Client: An asparagine on one of the target's strands meets the binder through both backbone and side chain. What are these proteins?

Consultant: The target is a probable Fe(2+)-trafficking protein from Psittacicella, possibly one domain of it. The binder is a nanobody, numbered sequentially rather than by an antibody scheme. All structures and outcomes here are computed, not measured.

Client: The target reads: MTRMVFCQYLNKEAPGLPAQFYPGEIGKRIFENISAEAWAIWLKKQTMLVNEHHYNLMNLEHRKILEQAMVDFLFNGKDVTVKGYVAPEKEEQEQEQGEGRFKAL

The starting binder reads: QVQLVESGGALVQPGGSLRLSCAASGFTEPILTVRWYRQAPGKEREWVAGMKVINSETSYEDSVKGRFTISRDDARNTVYLQMNSLKPEDTAVYYCNVYTERDYWGQGTQVTVSS

This is the structural model for those sequences.
């Protein structure tokens, strides 16, 4: 029986991963909230980012950049493209959340 | 503190309509998706509808497509489920879910579709 998750990337129920492949709390979040299909899409994107930017996976700073790109792609609605991806800056977001609106954070 | 309060559940005849509401309050984290689930007696809870908040993209379980519509009113911090052409198999407790980086659940509201 295939384990189903609500996939935050696909915005629907879909077959989940068979195990937690990514370590730590982020890996647990992925296991619980990301489908196998979305994970495969991310792995293709990751390969493209590594090739485009010549990332060295033995380099801790490069792994941090790829980890943030992963979270942004899978959860935060960001399209991480091969051509122009730049690691997110830690800017305070002053975007309007809408007073009295559902996004009122 | 976070609260999700569902309302609008009722007894209706087959073919009827209902609108469920889920009033949200107390969230301090960005809301990423809002969802509806249902659980019929003796069955596992199943997903019904979802919406990504960032772009309002919606999705539906196959058996409710074309009959149910998820929506929201940002001014009232409320998520809705419009249910049309109701069938006896739609009988269930309906739950609201909000996802930030964790899941939040409401208490549920009972929908009964019976002659």
């Amino acid at each position: 029986m295939t384990r189903m998750v609500f996939c935050q990337y696909l915005n629907k129920e879909a077959p989940g991963l068979p195990a937690q492949f990514y370590p730590g709390e982020i890996g647990k979040r992925i296991f619980e909230n990301i489908s196998a299909e979305a994970w495969a899409i991310w792995l293709k994107k990751q390969t493209m980012l590594v090739n485009e930017h010549h990332y060295n996976l033995m380099n801790l700073e490069h792994r941090k950049i790829l980890e943030q790109a992963m979270v942004d792609f899978l959860f935060n609605g960001k399209d991480v493209t091969v051509k122009g991806y730049v690691a997110p800056e830690k800017e305070e977001q002053e975007q309007e959340q809408g007073e009295g609106r559902f996004k009122a954070l | 503190q976070v609260q999700l309060v569902e309302s609008g559940g009722a007894l209706v005849q087959p073919g009827g309509s209902l609108r469920l509401s889920c009033a949200a309050s107390g969230f301090t984290e960005p809301i990423l998706t809002v969802r509806w689930y249902r659980q019929a007696p003796g069955k596992e809870r199943e997903w019904v509808a979802g919406m990504k908040v960032i772009n309002s993209e919606t999705s539906y379980e196959d058996s409710v497509k074309g009959r149910f519509t998820i929506s929201r009113d940002d001014a009232r911090n409320t998520v809705y489920l419009q249910m049309n052409s109701l069938k006896p198999e739609d009988t269930a407790v309906y739950y609201c879910n909000v996802y930030t980086e964790r899941d939040y659940w409401g208490q549920g509201t009972q929908v009964t579709v019976s002659s």

The binder's G50 and T58 in CDR2 graze that asparagine, N11. Its Y99 in CDR3 rests against target Q8 and N33 and hydrogen-bonds to R29 and N33. With G50Q, T58H and Y99S together, should we expect improvement?

Consultant: No, expect a steep decline, with no reliable pose. Losing the tyrosine's ring and reach could explain it, but the three swaps can't be separated.

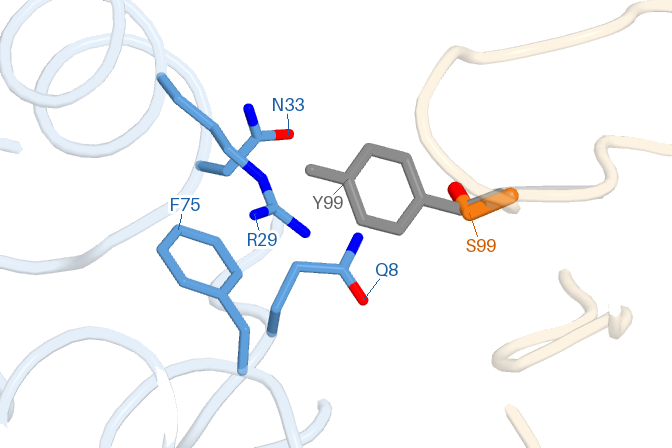
Y99S overlaid on the earlier pose near Q8, R29, N33 and F75, with the old side chain gray, the new one orange and target residues blue. In every panel, a dashed line is a polar contact in that particular model; only those that persist from model to model count as bonds in the text.

Client: Would Y99P alone, replacing that same tyrosine, hurt the binder's grip?

Consultant: Yes, predicted binding weakens greatly, and the placement becomes uncertain. Proline can't supply the tyrosine's hydrogen bonds and may also distort the loop.

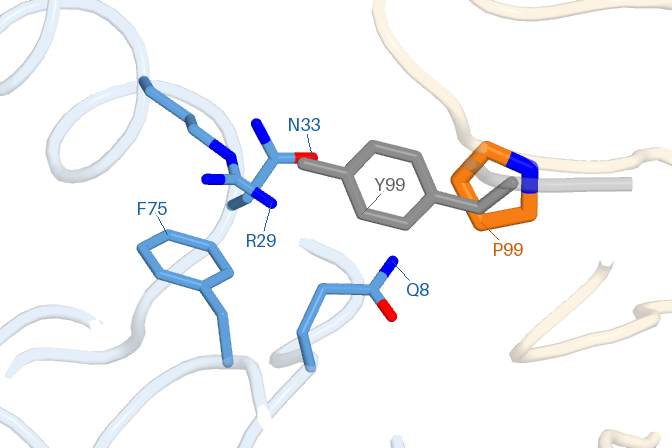
Y99P overlaid on the earlier pose near target Q8, R29, N33 and F75.

Client: The binder's E101, in CDR3, lies against target R29. Will E101V let it engage more strongly?

Consultant: Yes, more strongly in the prediction, so this becomes the running best. Valine keeps the contact. The glutamate shows no salt bridge despite its charge, so a compact nonpolar group may better suit the arginine's hydrocarbon stem.

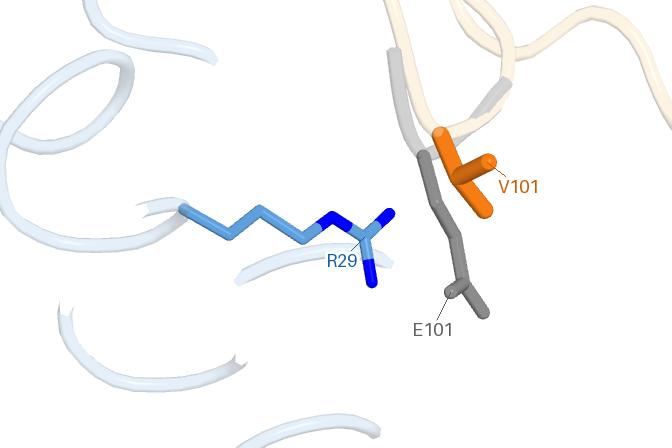
E101V beside target R29.

Client: In the running best, CDR1's L32 leans on target F75. Does L32F undermine what already works?

Consultant: Yes, predicted binding falls sharply, with no dependable pose. Two aromatic rings can pack well, but there is probably too little room here.

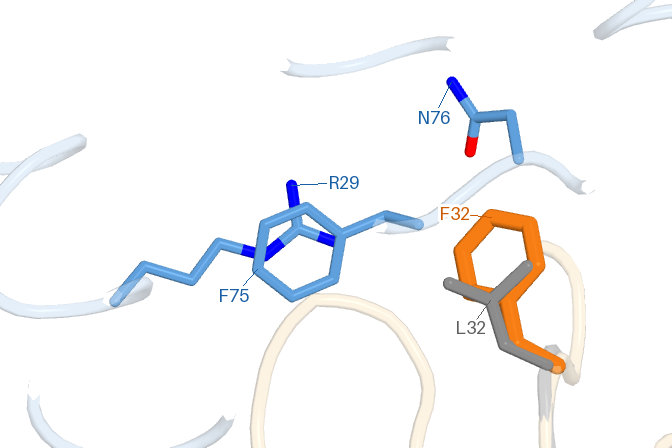
L32F overlaid on the earlier pose near target R29, F75 and N76.

Client: The binder's S59, in CDR2, nestles against target N11, hydrogen-bonding to its backbone and side chain. True or false: S59D changes binding very little.

Consultant: False; predicted binding deteriorates badly, and no convincing pose emerges. Aspartate accepts hydrogen bonds but normally can't donate one as serine does, and its charge may be costly to bury.

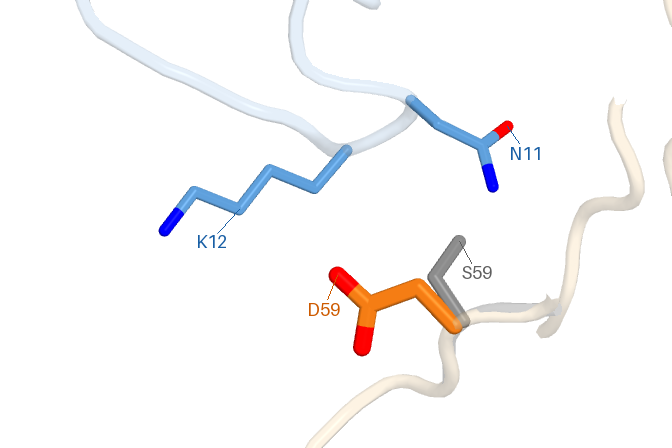
S59D overlaid on the earlier pose near target N11 and K12.

Client: Besides S59 on N11, the binder's I31 in CDR1 touches target F102, and its D103 in CDR3 brushes N33. True or false: I31F, S59L and D103I together make a weaker binder.

Consultant: True, far weaker in the prediction, with no trustworthy pose. Leucine lacks serine's hydroxyl, a plausible cause, though the other swaps may contribute.

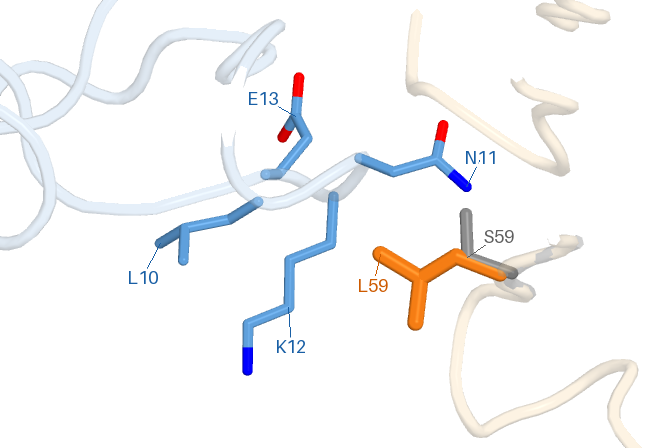
S59L overlaid on the earlier pose near target L10, N11, K12 and E13.

Client: Back to L32, against target F75. If we introduced L32I, should we expect improvement?

Consultant: Yes, improvement is expected, and L32I joins E101V in the running best. Isoleucine keeps the F75 contact, and the binder's neighboring T33 now meets target F6. Branching nearer the backbone may settle the loop without adding phenylalanine's bulk.

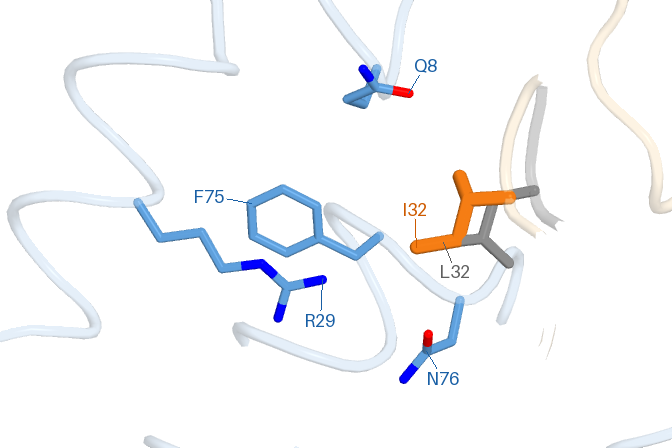
L32I among target Q8, R29, F75 and N76.

Client: The binder's G50 grazes N11, its K52 in CDR2 touches N11 and hydrogen-bonds to the target's Y9 backbone, and its V101 meets R29. Would G50S, K52L and V101W together hurt its grip?

Consultant: Yes, the modelled grip is much weaker, and the pose is unresolved. Leucine can't make lysine's hydrogen bond, and the other swaps add bulk, but no single cause is isolated.

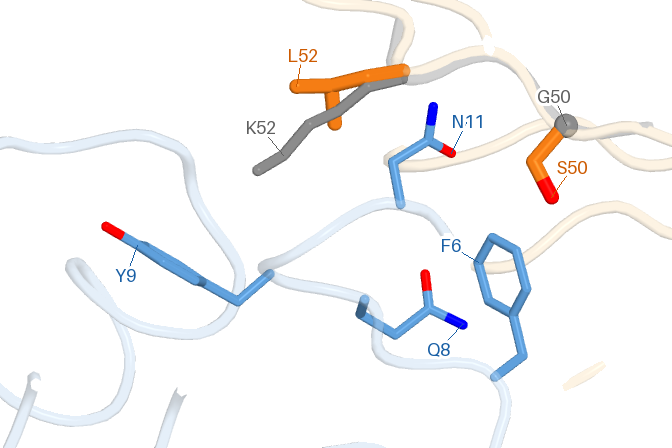
K52L and G50S overlaid on the earlier pose near target F6, Q8, Y9 and N11.

Client: The binder's D103 only skims target N33. Will D103N strengthen engagement?

Consultant: No, it is predicted to engage less strongly. Asparagine still skims N33, and the binder's K52 gains contact with Y9. The contacts don't explain the decline, though the lost charge may matter.

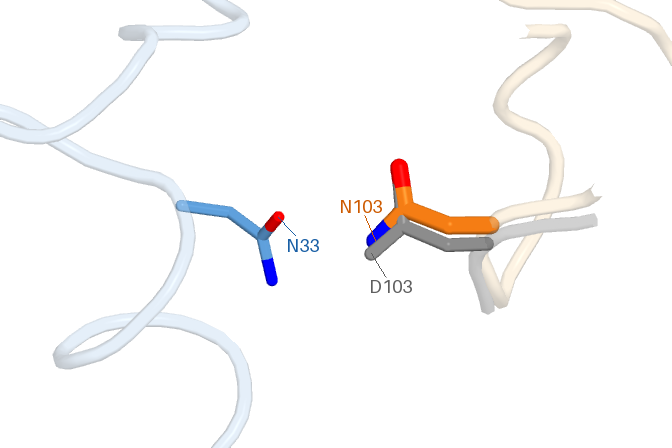
D103N beside target N33.

Client: The binder's M51, in CDR2, hardly reaches target N11. Does M51N undermine the running best?

Consultant: No, it keeps pace in the prediction, but isn't adopted here. The contact stays marginal, which may explain the tolerance. The binder's framework N77 loses contact with target L105 at no evident cost.

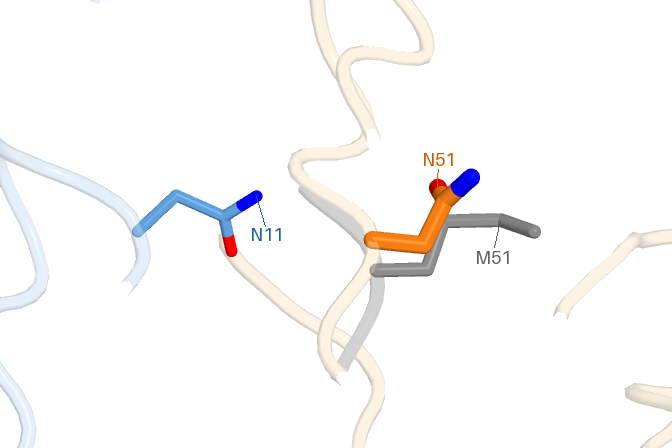
M51N beside target N11.

Client: Consider K52 again, on N11 and the Y9 backbone. True or false: K52R changes binding very little.

Consultant: True, as predicted, so lysine stays. Arginine hydrogen-bonds to the backbones of target Q8 and Y9 and lies against Y9 and N11, while the L105 contact goes. Either long, positive hydrogen-bond donor seems adequate, and the extra contacts bring no clear gain.

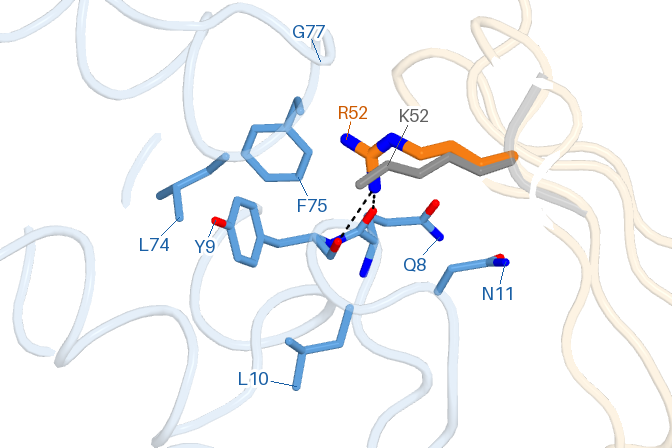
K52R near target Q8, Y9, N11 and F75.

Client: The binder's Y99 now touches target F75 as well as Q8, R29 and N33. True or false: Y99D makes a weaker binder.

Consultant: True, it is predicted to be much weaker, with no settled pose. A negative charge might seem to suit R29, but aspartate, like serine and proline, probably can't span the surface that tyrosine covers.

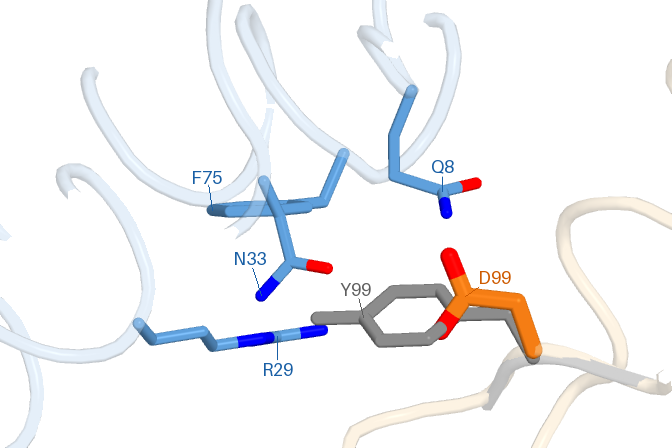
Y99D overlaid on the earlier pose near target Q8, R29, N33 and F75.

Client: The binder's S56, in CDR2, has no lasting target contact. Should we expect improvement from S56G?

Consultant: No, expect no meaningful change, and the running best stands. Glycine makes no lasting contact either, so the side chain seems dispensable. Elsewhere, the binder's K52 gains packing with Y9 and its N77 loses L105.

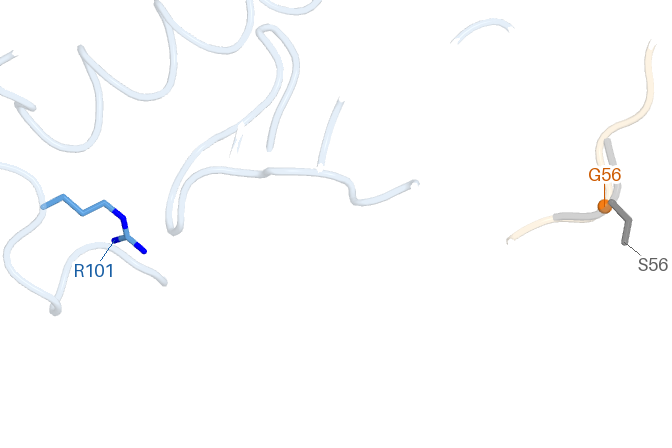
S56G with target R101.

Client: The binder's T33, in CDR1, sits against target F6 and hydrogen-bonds to Q8. Would T33N hurt the grip?

Consultant: Yes, predicted binding drops severely, leaving no credible pose. Threonine offers a methyl for packing and a hydroxyl for bonding, whereas asparagine's longer, polar amide probably can't do both jobs.

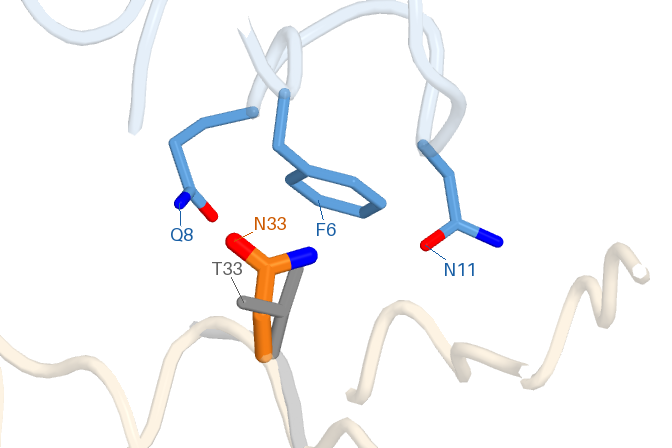
T33N overlaid on the earlier pose near target F6, Q8 and N11.

Client: The binder's V34 in CDR1 now has no steady target contact, its M51 grazes N11, and its I54 in CDR2 lies on target G77. Will V34M, M51N and I54V together strengthen engagement?

Consultant: Yes, stronger binding is predicted, and all three enter the running best. Their contacts stay much the same, but the pose shifts and the L105 contact disappears. M51N was neutral alone, which points to the other swaps or the combination. The contacts don't reveal why.

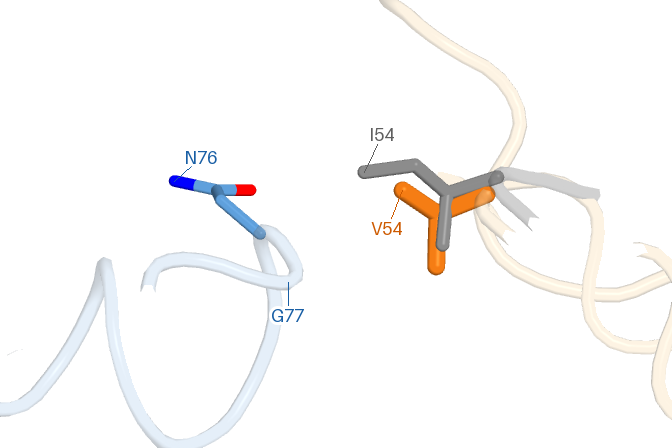
I54V beside target N76 and G77.

Client: The binder's S59 still makes both hydrogen bonds to N11. Does S59I undermine the running best?

Consultant: Yes, heavily, according to the prediction, which finds no reliable pose. Isoleucine's side chain makes no hydrogen bonds and probably crowds N11.

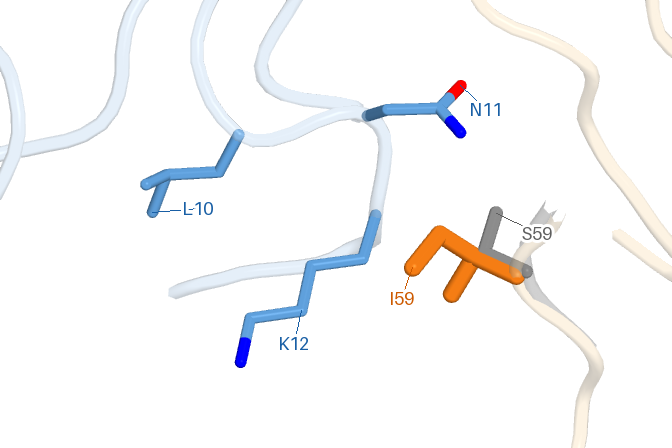
S59I overlaid on the earlier pose near target L10, N11 and K12.

Client: True or false: replacing that serine on N11 with glutamine, S59Q, changes binding very little.

Consultant: False; predicted binding deteriorates, though less drastically. Glutamine lies against target N11 and K12 but loses both hydrogen bonds. Its amide likely reaches too far, so polarity alone isn't enough.

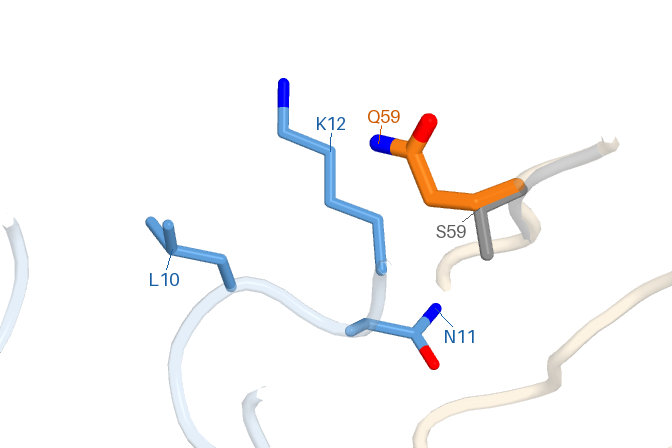
S59Q near target L10, N11 and K12, with the old binder overlaid on the new pose.

Client: The binder's K52 holds the Y9 backbone and touches N11, V54 rests on G77, and V101 now just brushes R29. True or false: K52I, V54T and V101E together weaken binding.

Consultant: True, a large loss is predicted, with the placement uncertain. The variant removes lysine's hydrogen bond, makes position 54 polar and reverses an earlier favorable swap. Any of these could contribute.

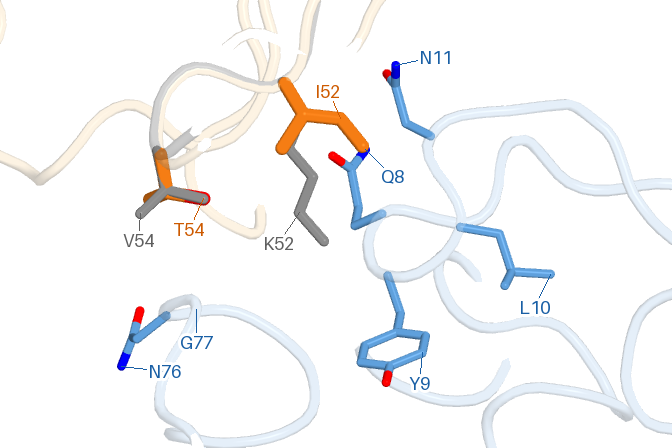
K52I and V54T overlaid on the earlier pose near target Y9, N11, N76 and G77.

Client: With S59 still bonded to N11, should we expect S59D to improve the current running best?

Consultant: No, expect another steep decline and no dependable pose. The swaps adopted since it was first tried don't rescue aspartate, which suggests a local mismatch with N11.

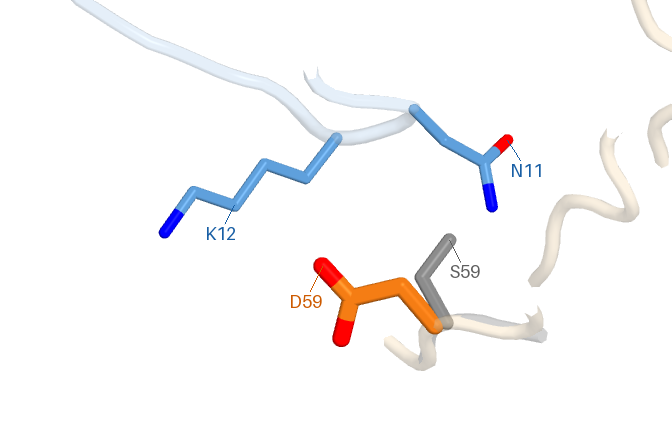
S59D overlaid on the earlier pose near target N11 and K12.

Client: Which design comes out best overall?

Consultant: The one carrying L32I, V34M, M51N, I54V and E101V. It is predicted to bind far better than the start, with a confidently modelled interface: QVQLVESGGALVQPGGSLRLSCAASGFTEPIITMRWYRQAPGKEREWVAGNKVVNSETSYEDSVKGRFTISRDDARNTVYLQMNSLKPEDTAVYYCNVYTVRDYWGQGTQVTVSS

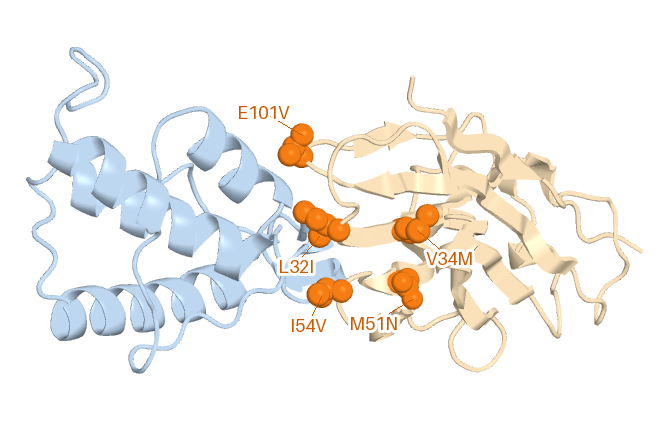
The final complex, with the target pale blue, the binder pale orange and side chains that differ from the start as orange spheres.

Client: So what does this target want from a binder?

Consultant: The predictions favor precisely sized side chains that keep their hydrogen bonds. Target N11 is best served by the binder's small, neutral S59, supported by a backbone bond from E57. The target's Y9 backbone suits lysine or arginine at binder position 52. Target F6 and Q8 suit threonine at 33, and the surface spanning Q8, R29, N33 and F75 suits tyrosine at 99.

Around these, the predictions favor compact nonpolar residues: isoleucine at 32 against target F75, and valine at 101 near R29. Valine at 54 meets target G77, though its own benefit is unproven. The binder's R35 and framework W47 cover F6, W47 also reaches K12 and E13, and T100's backbone bonds to R29, but no variant tests those three.

The predictions argue against charge or bulk at binder position 59, losing the tyrosine at 99, phenylalanine at 32, and asparagine at 33 or 103. Positions 51 and 56, which hardly meet the target, tolerate the swaps tried.